User: The target is a DUF5675 domain-containing protein from Planctomycetota, possibly just one domain of it.

Target sequence: MAAVTKNYRVDGRDDYTLTYQKKWNGTYEIHCSRHPHNPQSRSMNDCHLGSDGKVCVASGKEPRSLDKAKAIGMAFAEGYSHYVRTGIFPNGAKRVNV

Starting nanobody: EVQLQASGGGLVQPGGSLRLSCAASGIIFNTYLMSWYRQAPGKQREVVATISSSGSKLYQDSVEGRFTISRDMAKNTVYLQMNSLKPEDTAVYFCNAFRLSDDDEEYWGQGTQVTVSS

Here is the predicted structure of the unmutated complex.
């Protein structure tokens, strides 16, 4: 099954190119080949993007449909755009401390 | 406690319209990606429409041009306007809130039944 590539612009200023690739096990990988410059920590835990351009999802949360993968890619792009400017992914780890 | 209260379903004839509402509480509404999913009997739950925290929208191909997702930030409510309804749109519709950076940050509402029948 061919990979699907979608361009996406956050806040009218940040451009993303996301490629959704179905794997043998029926899950989708999300690869980001275009994104804004990141002046913050590039740690995968902080920015949700691996050094190879793969969007990081929790084990067991991998999408099993293209439409779900696209929703996750959108959420990544929105969070990443906020992160590169503030140093914080939007759901702000507040839940852990309460 | 996080609550997503979906409503607005019903029985409608083909070509008709319905507007679904999902009122959210217990989350910082503007930091979540909000989606409508649907599930017909015996089928997998599928995402139908999504609105991001910045207001960007994504639609399943089969509903694009017929369904419109929107939100009211003052009421912490997301809407799905469903026009030109077809029998294949018959399903239980679910509201979903998602945020990527927490492994526990997906919340589901109770479903609301939409039935399109002639």
């Amino acid at each position: 099954m061919a990979a699907v590539t979608k361009n996406y612009r956050v806040d009218g200023r940040d451009d993303y190119t996301l490629t959704y690739q179905k794997k043998w096990n029926g899950t989708y990988e999300i690869h980001c080949s275009r994104h804004p410059h990141n002046p913050q920590s590039r740690s995968m835990n902080d920015c949700h993007l691996g050094s190879d351009g793969k969007v990081c999802v929790a084990s067991g949360k991998e999408p099993r449909s293209l439409d779900k993968a696209k929703a996750i890619g959108m959420a990544f792009a929105e969070g990443y755009s906020h992160y590169v400017r503030t140093g914080i992914f939007p759901n702000g780890a507040k839940r852990v401390n309460v | 406690e996080v609550q997503l209260q979906a409503s607005g379903g019903g029985l409608v004839q083909p070509g008709g319209s319905l507007r679904l509402s999902c009122a959210a509480s217990g989350i910082i509404f503007n930091t979540y990606l909000m989606s409508w999913y649907r599930q017909a009997p015996g089928k997998q739950r599928e995402v139908v429409a999504t609105i991001s925290s910045s207001g960007s929208k994504l639609y399943q191909d089969s509903v694009e041009g017929r369904f419109t997702i929107s939100r009211d930030m003052a009421k912490n409510t997301v809407y799905l306007q469903m026009n030109s309804l077809k029998p294949e749109d018959t399903a239980v519709y679910f509201c979903n809130a998602f945020r990527l950076s927490d492994d526990d940050e997906e919340y589901w509402g109770q479903g609301t039944q939409v039935t399109v029948s002639s």

Where is the site?

Reply: It centres on a helical stretch of the target from D67 to E78, with hydrophobic A71, I72, M74, A75 and F76 between charged ends, and neighbouring loops and strands around it. Every structure and binding effect here is computed, not measured. Numbering runs sequentially along each chain, without an antibody scheme. Edits are always in the binder, and each mutant is built on and compared with the current lead, initially the starting nanobody.

User: In CDR3, R99 and S101 both rest against target N91. Is predicted binding up, down or flat after R99I and S101N?

Reply: Flat, so the lead stays. I99 still meets N91, while N101 only grazes target H48 and N91. This contact apparently does not require arginine's charge.

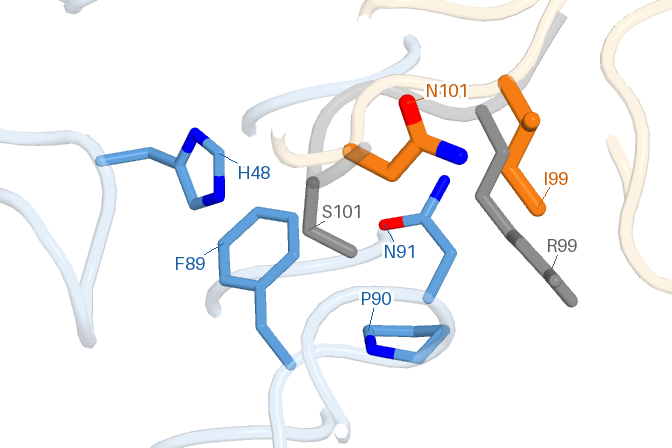
R99I and S101N near target H48, F89, P90 and N91, with old side chains gray, new ones orange and target residues blue. Only one of the repeated predictions is pictured each time, with dashes for its possible hydrogen bonds; some don't hold up in repeat predictions, and the text doesn't count them.

User: In CDR2, S52 touches target M74 and hydrogen-bonds to E78, while K57 brushes M74. How do S52V and K57Y affect the bound state?

Reply: It is predicted to be destabilised, with no reliable placement of the binder. Valine lacks a hydroxyl to offer E78, a plausible cause, though K57Y may contribute.

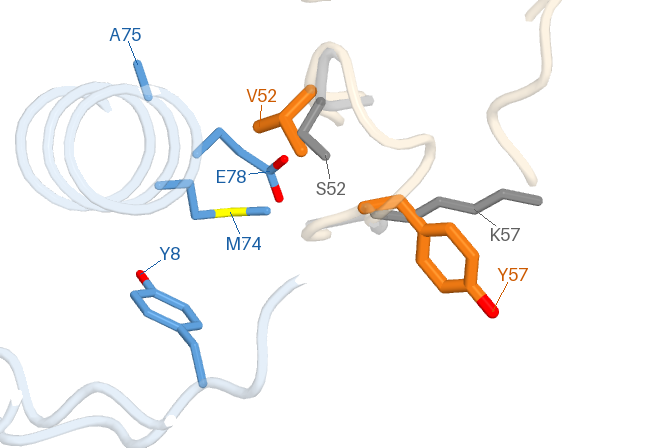
S52V and K57Y near target Y8, M74, A75 and E78.

User: L33 in CDR1 lies against target A71, M74 and A75, and S101 against N91. Do L33K and S101G strengthen or weaken the complex?

Reply: They weaken it greatly in the prediction, leaving its arrangement uncertain. Burying lysine's charge against a hydrophobic helix face is probably costly, but this pair cannot settle the blame.

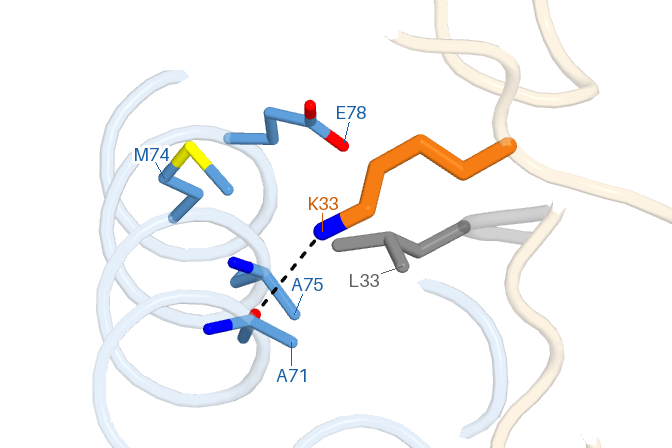
L33K beside target A71, M74, A75 and E78.

User: S56 in CDR2 skims target Y8, M74 and E78, and R99 meets N91. Should S56F and R99K go into affinity maturation?

Reply: No; they are predicted to undermine binding, and no dependable pose emerges. Lysine is the conservative change, so crowding by phenylalanine is a reasonable but unproven guess.

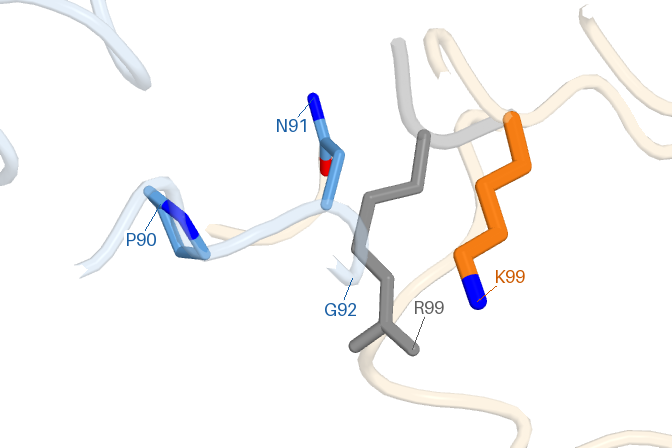
R99K beside target P90, N91 and G92.

User: L58 in CDR2 contacts target K70 and M74, and S101 contacts N91. Up, down or flat after L58P and S101G?

Reply: Predicted binding is up, and this becomes the current lead. The binder shifts, setting P58 against target Y8 and leaving G101 loosely near N91 and G92. Hydrogen bonds form from binder V47 to target D67, S52 to Y8, and S56 to the R9 backbone, while binder Y37 loses its bond to K68. Proline's rigidity or glycine's flexibility may permit this reseating. Tolerance of S101G here also points to L33K as the earlier problem.

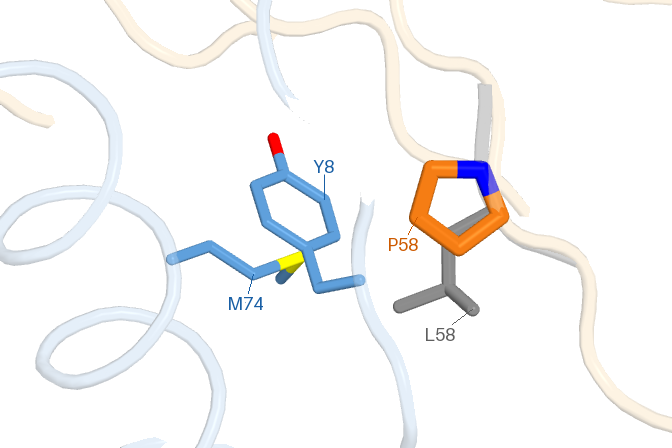
L58P near target Y8 and M74, with the old binder laid onto the new pose.

User: S53 hydrogen-bonds to target E78, and R99 now has no steady partner. What do S53R and R99Q do to the bound state?

Reply: It is essentially unaltered in the model, so the lead stays. R53 forms salt bridges with target D11 and E78, and Q99 touches N91. The cost of desolvating those charges may cancel their attraction.

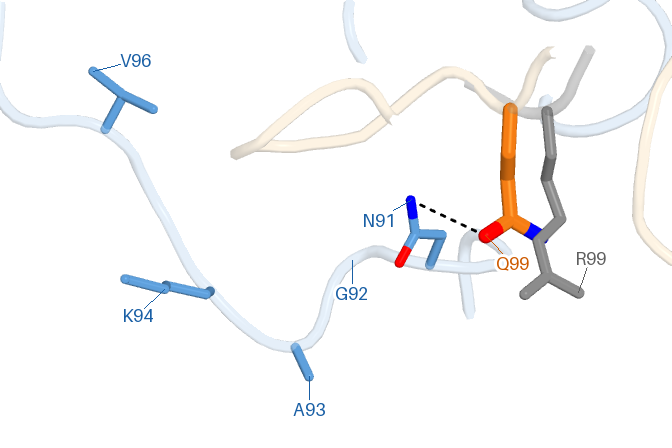
R99Q near target N91, G92, A93, K94 and V96.

User: S54 touches target D11 and hydrogen-bonds to E78 through backbone and side chain. E105 in CDR3 has no consistent contact. Do S54F and E105W strengthen or weaken the complex?

Reply: They are predicted to weaken it severely, and the binder finds no convincing position. A large nonpolar ring seems ill suited to this acidic spot, although the tryptophan could also matter.

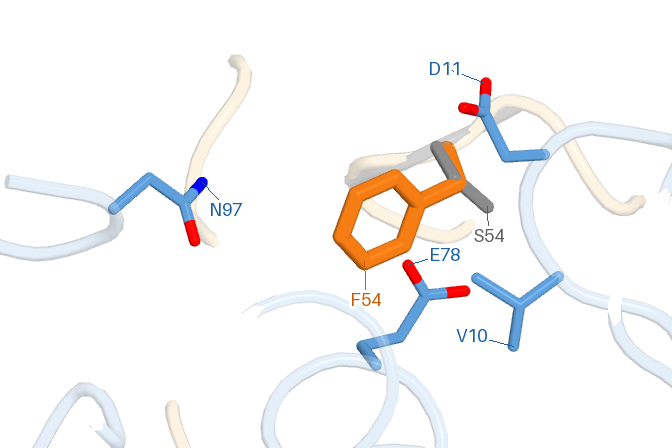
S54F near target V10, D11, E78 and N97, with the mutant laid onto the earlier design's pose.

User: S52 hydrogen-bonds to target Y8 and E78, and S54 also holds E78. Are S52A and S54I worth taking into maturation?

Reply: No; they are expected to damage binding badly, and the docking becomes unreliable. Both edits remove hydroxyls, probably leaving the carboxylate short of partners.

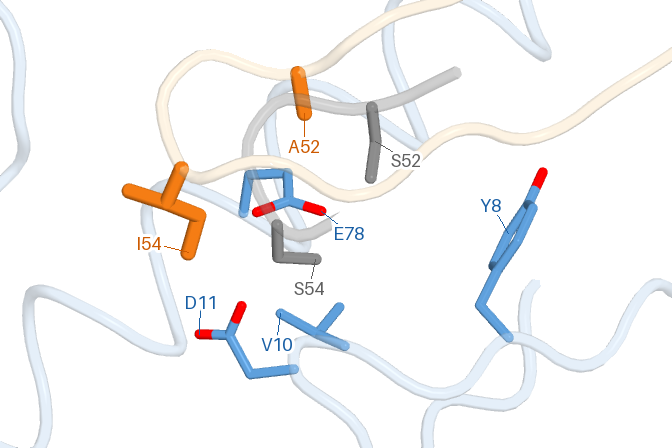
S54I and S52A near target Y8, V10, D11 and E78.

User: Take S54A alone, at that same serine beside target D11 and E78. Up, down or flat?

Reply: Far down in the prediction, with no trustworthy pose. Alanine adds no bulk, so the missing hydroxyl is the likely cause.

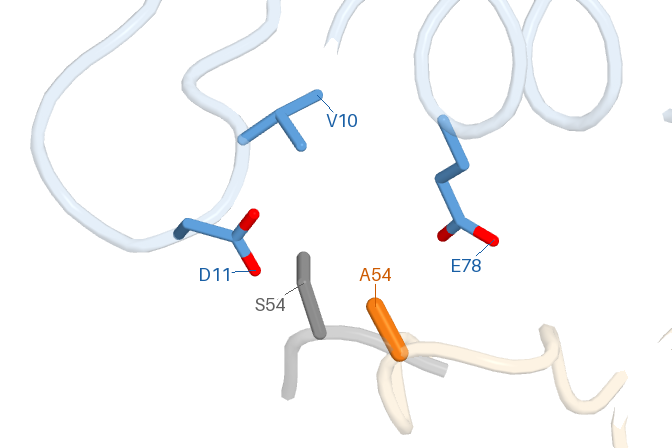
S54A beside target V10, D11 and E78.

User: G101 only grazes target N91 and G92. How would you characterise the impact of G101E on the bound state?

Reply: It is predicted to be about unchanged, and glycine stays. E101 merely brushes N91, so its charge probably remains in solvent.

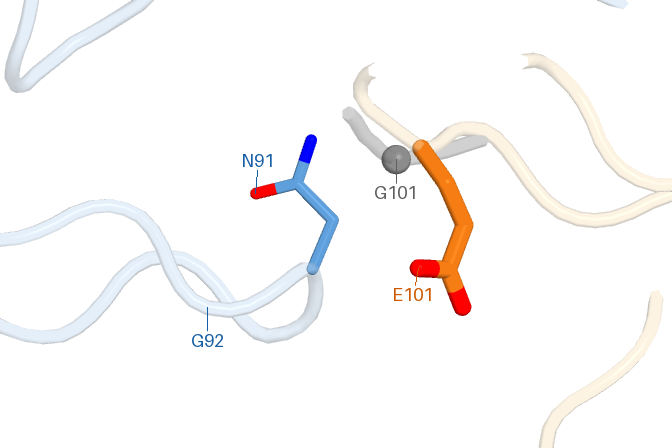
G101E near target N91 and G92.

User: S56 touches target Y8 and hydrogen-bonds to the R9 backbone, while D104 in CDR3 skims K61. Do S56I and D104L strengthen or weaken the complex?

Reply: They strengthen it in the model, and both enter the current lead. I56 settles against target V10, and L104 against V57 and I72. Binder L100 regains contact with target H48 and the G101 backbone bonds to it, while S52 loses its bond to Y8. Burying more hydrophobic surface probably helps, though neither edit is isolated.

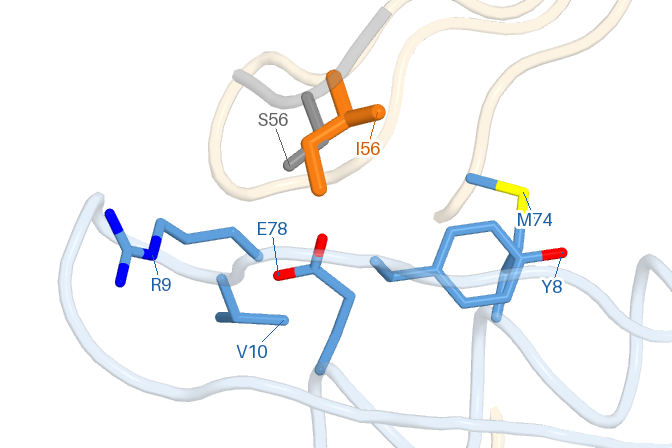
S56I among target Y8, R9, V10, M74 and E78.

User: L100 in CDR3 nestles against target H48, A75 and F76. Should L100Y go into maturation?

Reply: No; it is predicted to reduce binding. Y100 reaches further, adding target V55, C56, I72 and F89 and hydrogen-bonding to the C56 backbone. But binder G101 loses its bond to H48, and L104 leaves target V57. The ring may fill the pocket at the expense of the surrounding loop's fit.

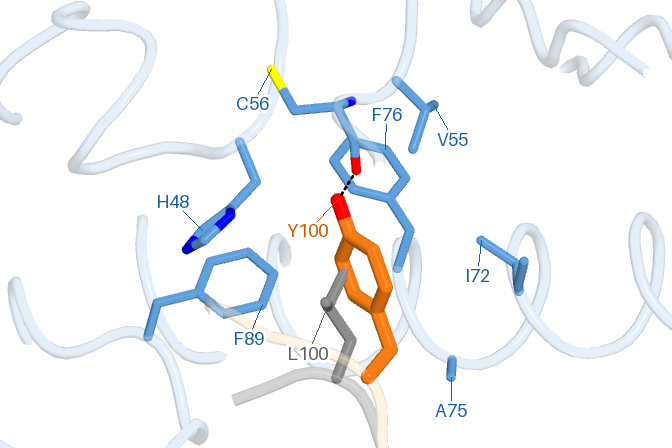
L100Y among target H48, V55, C56, I72, A75, F76 and F89.

User: L33 sits on target A71 and M74, and the G101 backbone bonds to H48. Up, down or flat after L33Y and G101R?

Reply: Predicted binding is sharply down, with no well-defined complex. Tyrosine may be too large against the helix, or arginine may disturb the loop at H48.

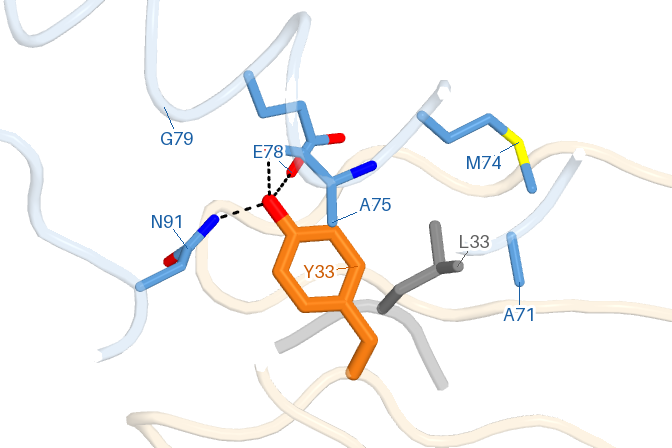
L33Y near target A71, M74, A75, E78, G79 and N91.

User: S54 still holds target E78 through backbone and side chain. What does S54T do to the bound state?

Reply: It is strongly destabilised in the prediction. T54 keeps those hydrogen bonds and touches target D11, so the contacts do not explain the size of the drop. Binder S52 fits less closely against E78 and L104 leaves target V57, hinting that the extra methyl nudges the binder out of place.

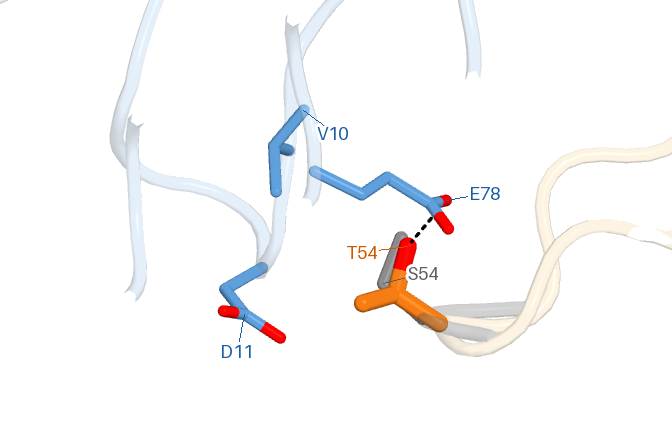
S54T beside target V10, D11 and E78.

User: F98 in CDR3 covers target K68, A71, I72 and A75. Does F98L strengthen or weaken the complex?

Reply: It is predicted to strengthen it, and joins the current lead. L98 keeps only A71 and I72, while binder R99 returns to target N91. A smaller hydrophobic side chain may let the loop sit more comfortably on the helix.

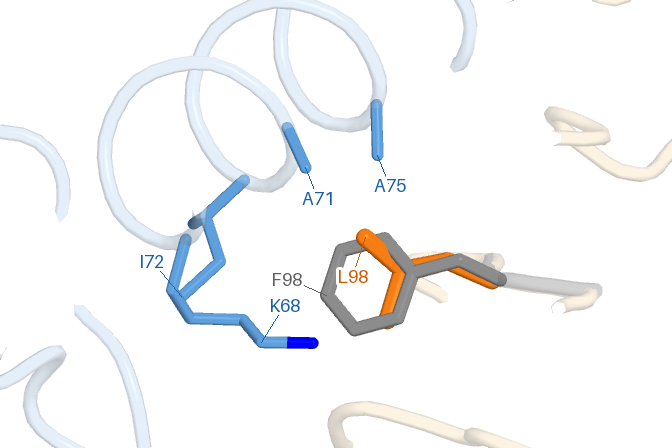
F98L against target K68, A71, I72 and A75.

User: P58 now rests on target M74, and D102 in CDR3 brushes H48 and N91. Should P58I and D102Q go into maturation?

Reply: No; they are expected to undermine binding heavily. I58 and Q102 keep the same partners, so the contacts offer no explanation. Losing proline's backbone constraint or aspartate's charge could be responsible.

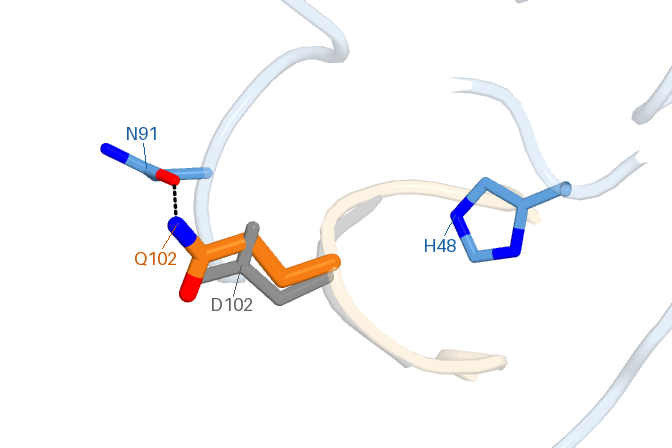
D102Q near target H48 and N91.

User: And D102E alone, from that same light contact with target H48 and N91: up, down or flat?

Reply: Flat in the prediction, so aspartate stays. E102 makes a backbone hydrogen bond to H48 with no evident benefit. Since the charge is retained, this does not resolve the previous pair.

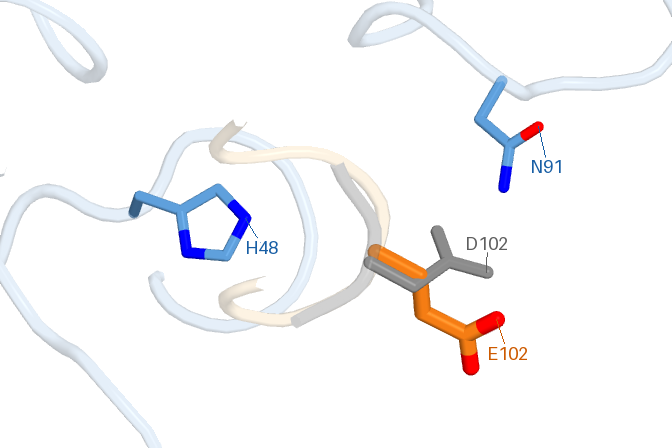
D102E near target H48 and N91.

User: L33 contacts target M74, and L98 contacts A71 and I72. How do L33W and L98I affect the bound state?

Reply: It is predicted to be greatly destabilised, with no credible pose. Tryptophan's bulk or isoleucine's branching near the backbone may spoil the fit on the helix.

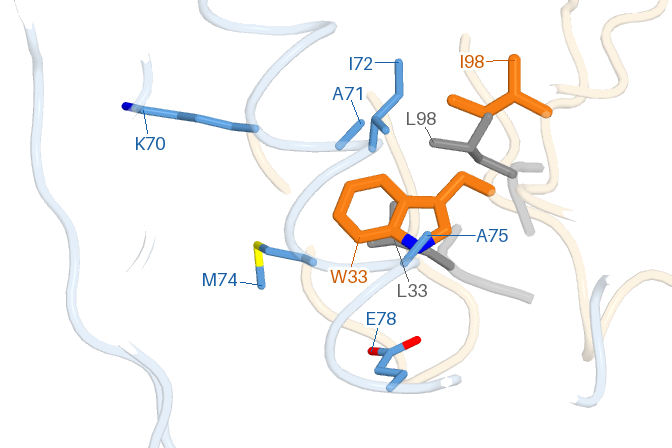
L33W and L98I near target K70, A71, I72, M74, A75 and E78.

User: N96, at the base of CDR3, just reaches target K68. Does N96H strengthen or weaken the complex?

Reply: Neither, by prediction, so it is left out. H96 stays at the margin of K68, probably too peripheral to matter. Small contact gains elsewhere come with binder I56 leaving target V10.

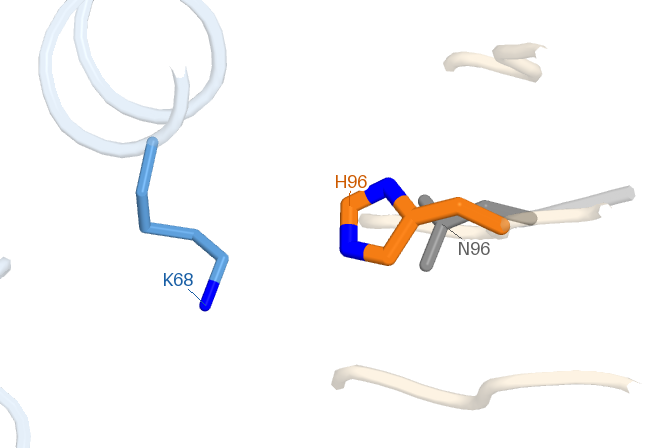
N96H beside target K68.

User: Which design is best overall?

Reply: The one carrying S56I, L58P, F98L, S101G and D104L. Its predicted binding is far better than the start's, and its modelled interface is confident.

Final sequence: EVQLQASGGGLVQPGGSLRLSCAASGIIFNTYLMSWYRQAPGKQREVVATISSSGIKPYQDSVEGRFTISRDMAKNTVYLQMNSLKPEDTAVYFCNALRLGDDLEEYWGQGTQVTVSS

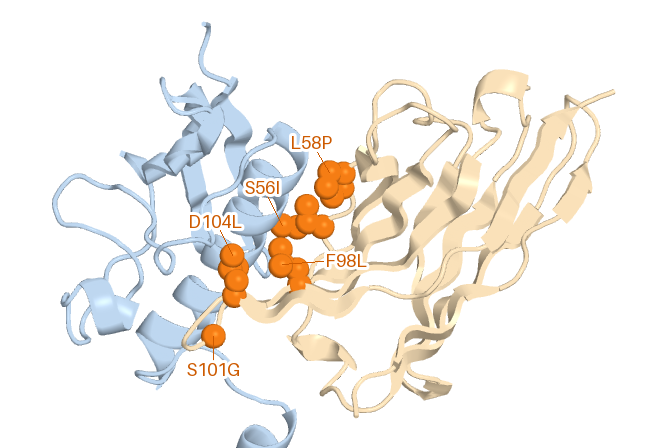
The whole final complex, with the target pale blue, the binder pale orange and side chains that differ from the start as orange spheres.

User: What does this target want from a binder?

Reply: The predictions favor small hydrogen-bond donors around target E78, supplied by binder S52, S53 and S54. Position 54 is especially strict, rejecting even alanine and threonine, whereas 53 appears to accept arginine.

On the hydrophobic helix face, they favor medium aliphatic side chains: binder L33 on target M74, L98 on A71 and I72, L100 on H48, A75 and F76, and L104 on I72 and K61. Binder I56 covers target V10 and P58 rests on M74, although these, like L104 and G101, were gained only in pairs. Binder E106 supplies a salt bridge to target K68, and the backbones of V47, G101 and L104 bond to target D67, H48 and K61 respectively.

Binder positions 96, 99 and 101 look more permissive. The predictions argue against removing the hydroxyl at 52 or 54, placing aromatics at 98 or 100, and probably adding charge or bulk at 33, though that position was never changed alone. A comfortable fit appears to matter more than extra contacts.